# Tuning a minibinder against the UmuC domain of DNA polymerase IV

The target is the UmuC domain of DNA polymerase IV from Actinobacillus pleuropneumoniae serotype 5b.

Target sequence: IIHIDMDCFYAAIEMRENPALIGKPVAVGGSVEGRGVLTTCNYEARKFGLHSAMPTAQALKRCPNLILVPVNMPLYKAVSEQIHQIFRRYTDIVELLSLDEAYLDVTDCRQCSGSATWIAQEIRDAIWNELHLTASAGIAPLKFLAKIASDQNKPNGQFVISPENMTAFIYDLPLKKIPRVG

Starting binder: SRIAARRERQQRALDIFEDVSEGLLRSYRAAPPGDHAAKERIRAEFRGLVALFRLLLERGARALKAAGDDGRFSRRILREFDERAERHRRLLSQ

Co-folded model of the target and the binder:
């Protein structure tokens, strides 16, 4: 199983579309007037303690220089579909969790000599080369482990939990790292 | 103490198993009724989850016994694990 998670998806797309935003604290979200919240923010903004779901008014108090970009869902959906087409080069067994997150079952994929680690690297390279966006990946025998693995070398990295070290990894795992189930 | 820390690890493993099992059940219920392949993949993942957590809990029980624990805590944890695993197995077969 490969878990793919796009890095700061909406903000990364907006920075790709407007390079003047690079290096500045950027968030995508609703306005203060509309009592909006942040959907996502880039790493510059995260240094001020900003996060998704934070009220926009609070975000501006913490980061007065924050550049707030309105949500452009048609753009994000179009980019997400391009990413899904890349996934389908390797497997038809794709579980889409959101626009920016998916599980890929590559068990029967023969590309890359059947190496899920190599397949994940090729997918991330294709996303960068074709779309100029970065993604993180986790590779593991079980979905919940793959999702935890994708957080280990984030951003723009990947991590493998092999069958051989799966038991040891879970034994030392902090409970807070387990994906919430809503 | 070492016994207390090892007991906490056992309880943590049980809590993790429950949380992940509930997520699999949610995915199972969300799958289209006719998508038997998706439902079977979820059941297969659950079987792997059970095998892994049984191994973890049994190793933890042996470590507690070696540390001088009397075994009552570990037997309770393994009993609870078996009950939760059987409950989820039944729900994933509906």
């Amino acid at each position: 199983i490969i878990h793919i998670d796009m890095d700061c998806f909406y903000a990364a797309i907006e920075m790709r579309e407007n390079p003047a935003l690079i290096g500045k604290p950027v968030a995508v979200g609703g306005s203060v007037e509309g009592r909006g919240v942040l959907t996502t923010c880039n790493y510059e903004a995260r240094k001020f303690g900003l996060h998704s779901a934070m009220p926009t008014a609070q975000a501006l108090k913490r980061c007065p220089n924050l550049i707030l970009v309105p949500v452009n869902m048609p753009l994000y959906k179009a980019v997400s579909e391009q990413i899904h087409q890349i996934f389908r080069r390797y497997t038809d067994i794709v579980e889409l969790l959101s626009l920016d997150e998916a599980y890929l079952d590559v068990t029967d994929c023969r590309q890359c000599s059947g190496s899920a680690t190599w397949i994940a690297q090729e997918i991330r390279d294709a996303i960068w080369n074709e779309l100029h966006l970065t993604a993180s990946a986790g590779i593991a025998p079980l979905k919940f482990l793959a999702k935890i693995a994708s957080d280990q070398n984030k951003p723009n990295g990947q991590f493998v939990i092999s069958p051989e070290n799966m038991t040891a990894f879970i034994y030392d795992l902090p409970l807070k790292k387990i994906p919430r189930v809503g | 103490s070492r016994i207390a820390a090892r007991r906490e690890r056992q309880q943590r493993a049980l809590d993790i198993f429950e949380d992940v099992s509930e997520g699999l059940l949610r995915s199972y219920r969300a799958a289209p009724p006719g998508d038997h392949a998706a439902k079977e993949r979820i059941r297969a993942e659950f079987r792997g989850l059970v095998a892994l957590f049984r191994l973890l809990l049994e190793r933890g029980a042996r470590a507690l016994k070696a540390a001088g624990d009397d075994g009552r805590f570990s037997r309770r944890i393994l009993r609870e694990f078996d009950e939760r695993a059987e409950r989820h197995r039944r729900l994933l077969s509906q």

All structures and outcomes here are computed predictions, and none comes from a measurement.

## The hydrophobic middle and its rim

Round 1 puts methionine in place of Phe53 in the starting binder, our current lead, and the predicted complex is likely no tighter or looser. Phe53, on the binder's helix 2, rests against the target's Phe144. Methionine is still hydrophobic, but this variant cannot be placed reliably on the target, so contacts cannot explain the tie.

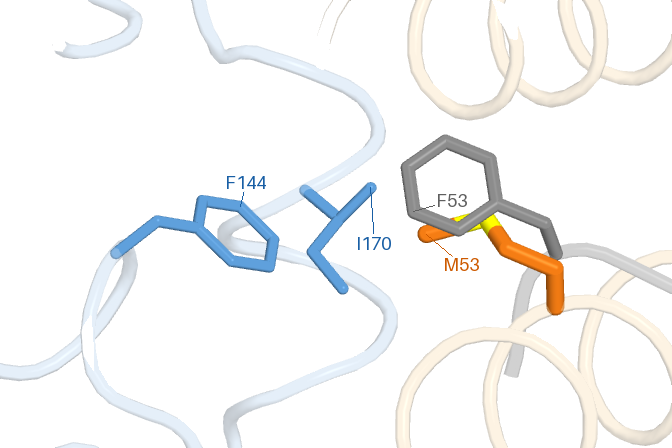
Methionine in place of Phe53 beside target Phe144 and Ile170, with the old side chain gray, the new one orange and target residues blue. These views use one predicted model apiece and draw its polar contacts as dashes; some don't hold up in repeat predictions, and the text doesn't count them.

In round 2, the binder with phenylalanine in place of Ile16 is predicted to engage the target less tightly than the current lead. Ile16, on helix 1, lies against the target's Leu175 and Ile178. The ring may be hard to accommodate in this background, though the variant's position is too uncertain to tell.

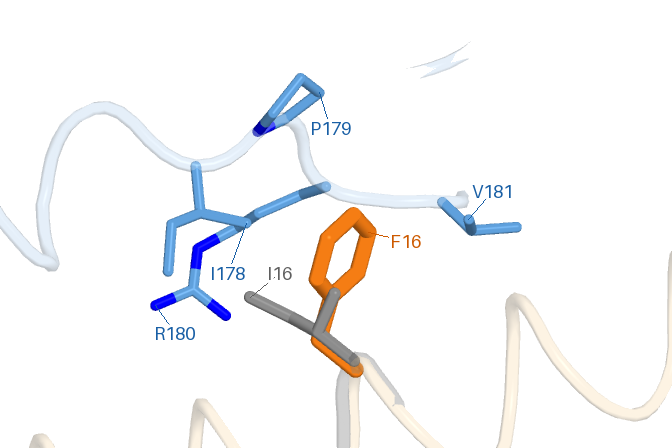
Phenylalanine in place of Ile16 near target Ile178, Pro179, Arg180 and Val181, with the old binder laid onto the new pose.

Round 3 combines lysine in place of Arg9, asparagine in place of Arg12 and aspartate in place of Ser27, and predicted binding drops. Along helix 1, Arg9 leans on the target's Tyr171, Arg12 grazes target Leu173 and Leu175, and Ser27 has no consistent partner. The variant has no dependable docked model, and no single substitution can be blamed.

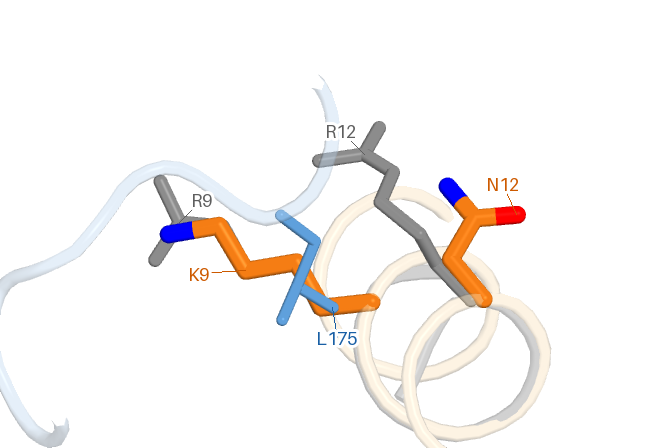
Asparagine in place of Arg12 and lysine in place of Arg9, with target Leu175 and the old binder laid onto the new pose.

Round 4 brings methionine in place of Gly23, histidine in place of Arg41 and isoleucine in place of Leu52, and the modelled complex is about as tight as before. Met23 reaches the target's Pro179 and Val181, where glycine only brushed Val181. Position 41 trades target Ile93 for a hydrogen bond to Lys143, and position 52 trades target Ile170 for Leu142 while keeping Met166. The binder's Asp19 gains a salt bridge to target Arg180, but binder Glu45 loses its bridge to Lys143. Gains and losses may cancel, and the lead stays.

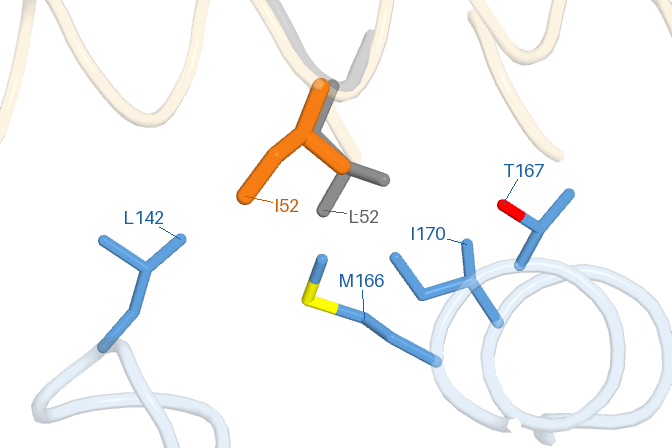
Isoleucine in place of Leu52 among target Leu142, Met166, Thr167 and Ile170.

## Helix 1 and the target's Tyr171

In round 5, the binder with isoleucine in place of Arg9 is expected to hold the target less tightly than the current lead. Arginine lies against the target's Tyr171, whereas the variant settles into no trustworthy position. A short, branched side chain may lack the reach or the positive charge that suits this aromatic neighbour.

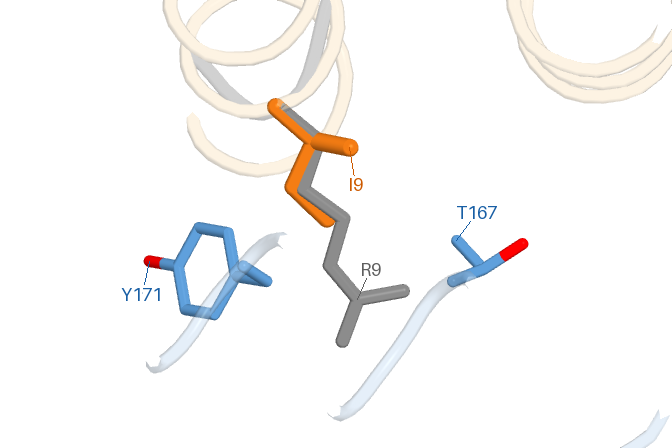
Isoleucine in place of Arg9 near target Thr167 and Tyr171, with the old binder laid onto the new pose.

Round 6 has asparagine in place of Arg12, histidine in place of Ala13 and phenylalanine in place of Ile16, and predicted binding rises sharply. This becomes the current lead. The binder shifts on the target: Asn12 settles against target Leu175, His13 meets target Tyr171 where alanine had no steady partner, and Phe16 sits among target Phe144, Ile148 and Ile178. The binder's Arg59 also reaches Tyr171, while its Glu45 loses the salt bridge to target Lys143.

Phe16 alone fared worse in round 2, so context matters. The changes at 12 and 13 may permit a pose that accommodates the ring, but the gain belongs to the set.

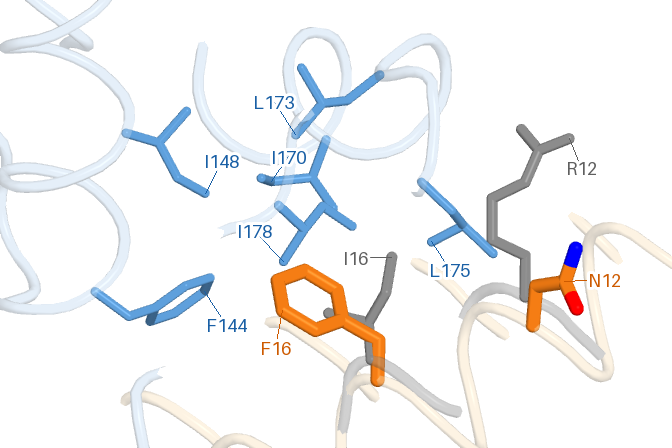
Phenylalanine in place of Ile16 and asparagine in place of Arg12, with target Phe144, Ile148, Ile170, Leu173, Leu175 and Ile178.

With serine in place of Arg26 in round 7, the predicted complex is likely no different in strength, and the lead stays. Arginine's hydrogen bond to the backbone of target Gly182 disappears, and serine finds no lasting partner. That bond may be worth little, or new contacts elsewhere, such as binder Asp19 with target Arg180, may compensate.

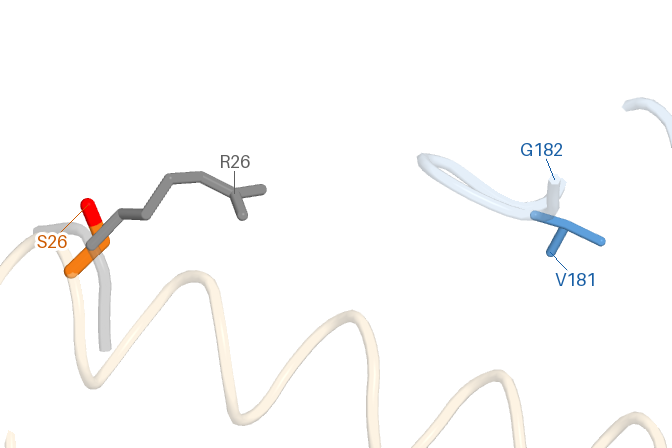
Serine in place of Arg26 beside target Val181 and Gly182.

## Both helices around the target's Ile170

In round 8, the binder with tyrosine in place of Leu56 is predicted to engage the target far less tightly than the current lead. Leu56, on helix 2, fits against the target's Ile170 and Tyr171, and the variant cannot be docked with confidence. A large ring with a polar tip probably does not fit so close to the target's helix.

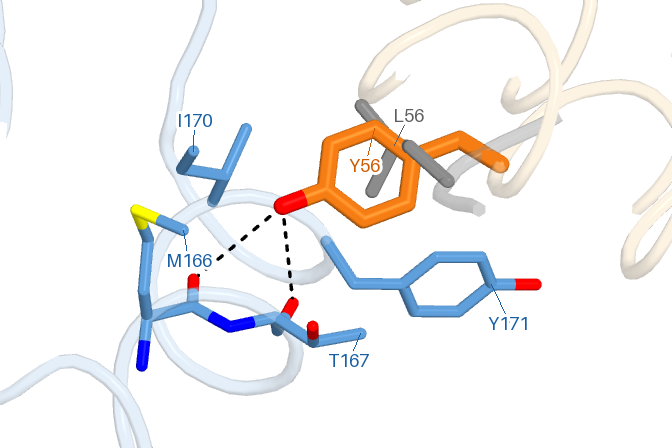
Tyrosine in place of Leu56 beside target Met166, Thr167, Ile170 and Tyr171.

Given lysine in place of Arg9 in round 9, predicted binding rises slightly, and the substitution is carried forward. Lysine keeps the contact with target Tyr171 and exchanges a salt bridge to target Asp172 for a hydrogen bond to the Tyr171 backbone. That exchange may account for the small gain. The same substitution was part of round 3's losing set, in a different background.

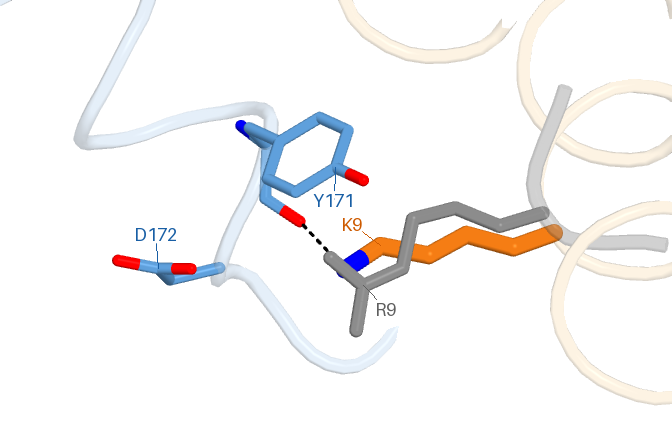
Lysine in place of Arg9 beside target Tyr171 and Asp172.

Round 10 puts methionine in place of Phe16, and the modelled complex is about as tight as the current lead's, so phenylalanine stays. In this lead the ring touches the target's Phe144 and Leu175, while methionine spreads across target Ile170, Pro174, Leu175 and Ile178. A flexible hydrophobic chain seems able to use this patch about as well.

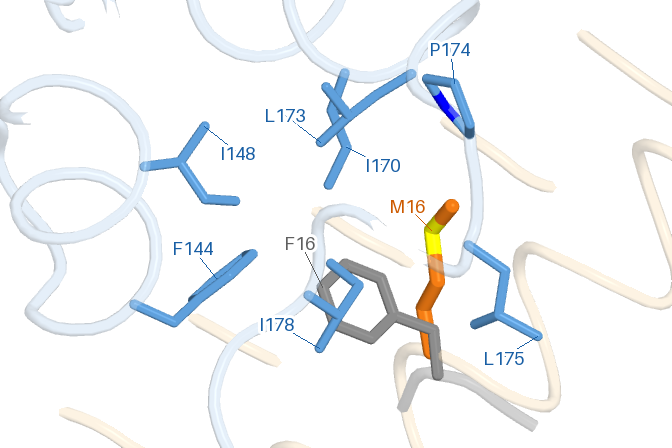
Methionine in place of Phe16 among target Phe144, Ile170, Pro174, Leu175, Ile178 and their neighbours.

## The target's Leu142, Lys143 and Phe144

In round 11, the binder with glutamate in place of Leu24, methionine in place of Glu45 and methionine in place of Arg59 is expected to hold the target far less tightly. Glu24 forms a new salt bridge with target Lys143, and Met59 keeps the contact with target Tyr171. Met45 still touches target Leu142 and Lys143 and adds Ile1, but loses glutamate's hydrogen bond to the Lys143 backbone. The binder's Arg26 also comes close to the like charge of target Arg180, while bonding to its backbone. The lost bond or the repulsion could contribute, but neither is isolated.

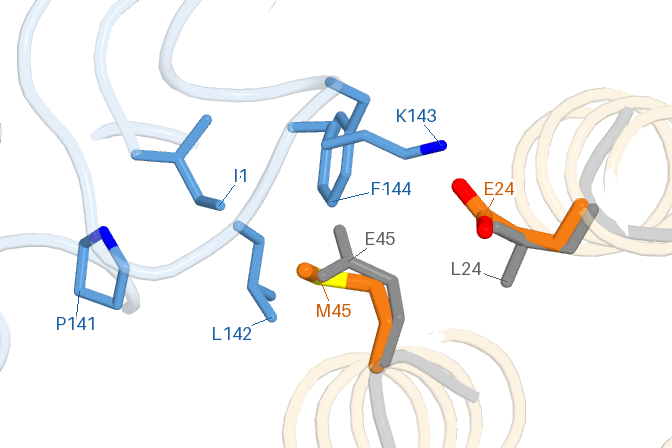
Methionine in place of Glu45 and glutamate in place of Leu24, with target Ile1, Pro141, Leu142, Lys143 and Phe144.

Round 12 combines isoleucine in place of Phe16, alanine in place of Val20 and methionine in place of Gly48, and predicted binding drops. Ile16 and Ala20 both still touch the target's Phe144, and Met48 rests on target Leu142, which glycine only skimmed. However, the binder's Leu52 loses contact with Phe144. Thinner packing around that ring is a plausible cause, though the substitutions cannot be judged separately.

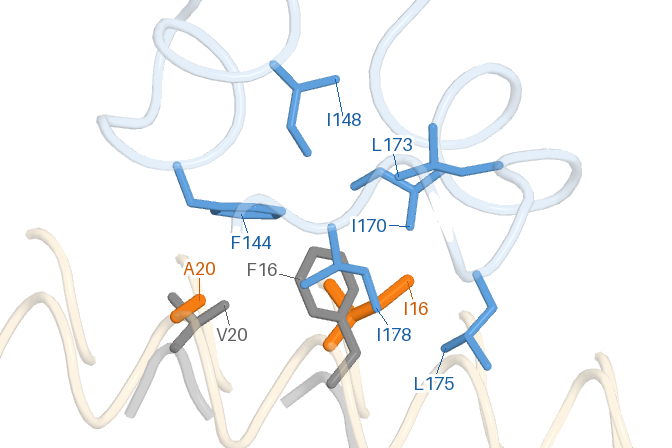
Isoleucine in place of Phe16 and alanine in place of Val20, with target Phe144, Ile148, Ile170, Leu173, Leu175 and Ile178.

## The target's Thr167 to Tyr171 helix and the patch beside it

With valine in place of Leu56 in round 13, the predicted complex is likely tighter, and this becomes the current lead. Valine keeps the target's Ile170 and Tyr171 and adds Thr167. Nearby, binder Leu52 gains target Leu145 and binder Phe53 gains target Ile170. Taken with the tyrosine result, this suggests that a smaller side chain lets helix 2 sit closer.

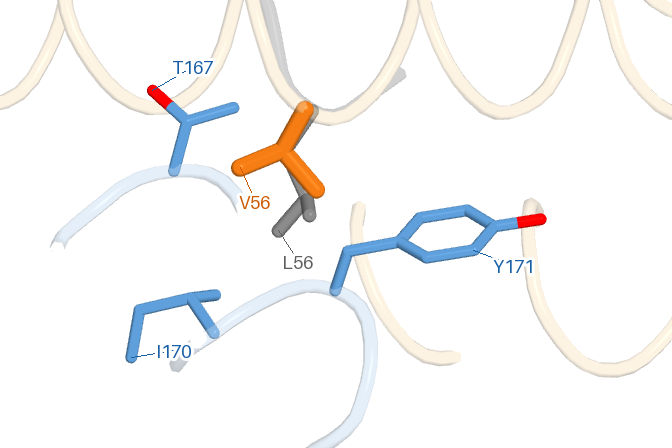
Valine in place of Leu56 beside target Thr167, Ile170 and Tyr171.

In round 14, the binder with methionine in place of Ala63 is predicted to engage the target about as tightly as the current lead, and is not kept. Methionine reaches from helix 2 onto target Tyr171, which alanine hardly met, while binder Arg59 loses target Ala168. The tyrosine may already be well enough covered that more contact adds little.

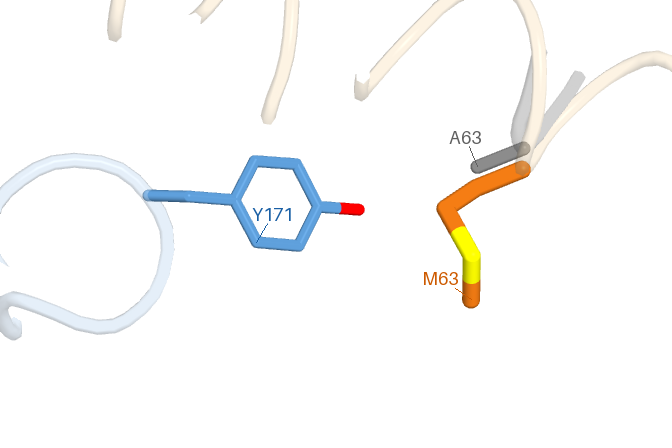
Methionine in place of Ala63 beside target Tyr171.

Given leucine in place of His13 in round 15, predicted binding probably drops, so histidine stays. Leucine still lies against the target's Tyr171 but cannot make histidine's hydrogen bond to its backbone, which could explain a loss.

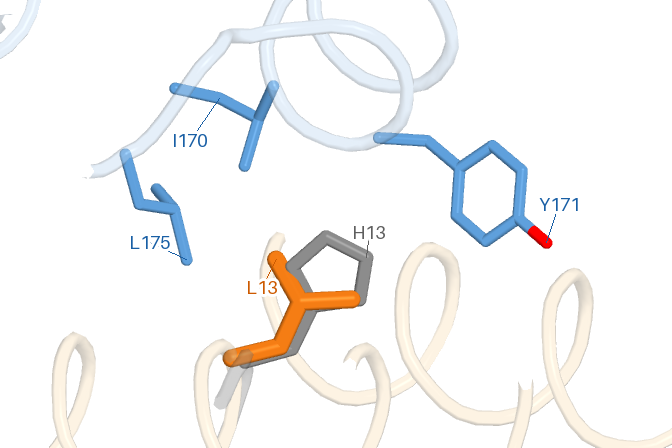
Leucine in place of His13 near target Ile170, Tyr171 and Leu175.

Round 16 puts leucine in place of Phe16, and the modelled complex is likely no different in strength, leaving the lead unchanged. Here phenylalanine touches the target's Phe144 and Ile170, whereas leucine meets target Ile178, and binder Asp19 gains a hydrogen bond to the backbone of target Gly182. As with methionine, an aromatic ring appears to be optional.

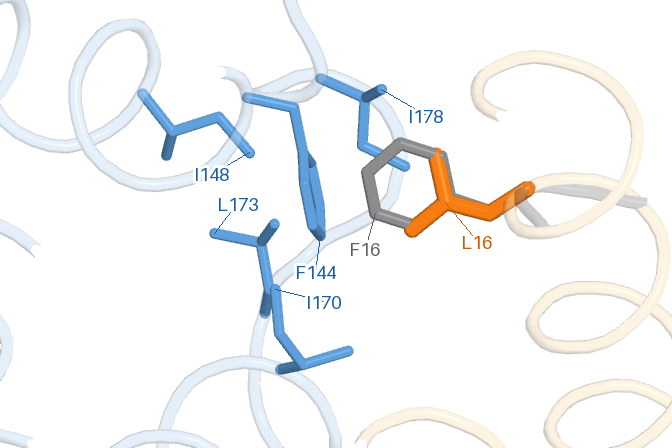
Leucine in place of Phe16 among target Phe144, Ile148, Ile170, Leu173 and Ile178.

## The whole interface

The best design is the lead from round 13, predicted to bind far better than the start. It carries lysine in place of Arg9, asparagine in place of Arg12, histidine in place of Ala13, phenylalanine in place of Ile16 and valine in place of Leu56.

Final binder: SRIAARREKQQNHLDFFEDVSEGLLRSYRAAPPGDHAAKERIRAEFRGLVALFRLVLERGARALKAAGDDGRFSRRILREFDERAERHRRLLSQ

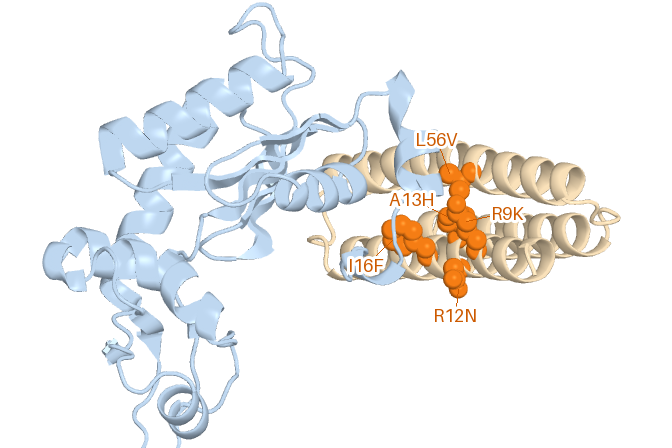
The final complex, with the target pale blue, the binder pale orange and side chains that differ from the start as orange spheres.

The predictions favor a hydrophobic core over the target's Phe144 and Ile170, supplied by the binder's Phe16, Val20, Leu49, Leu52, Phe53 and Val56. Position 56 does best with compact valine. With Asn12 and His13 present, position 16 accepts phenylalanine, methionine or leucine.

Around that core, they favor polar side chains that both lie against the target and hydrogen bond to its backbone: binder Lys9 and probably His13 at target Tyr171, and binder Glu45 at target Lys143, though Glu45 was changed only in combination.

They argue against a bulky ring at binder position 56, isoleucine at 9, and phenylalanine at 16 without the accompanying helix 1 changes. Extra contacts at the rim, such as methionine at 63, bring no clear predicted gain.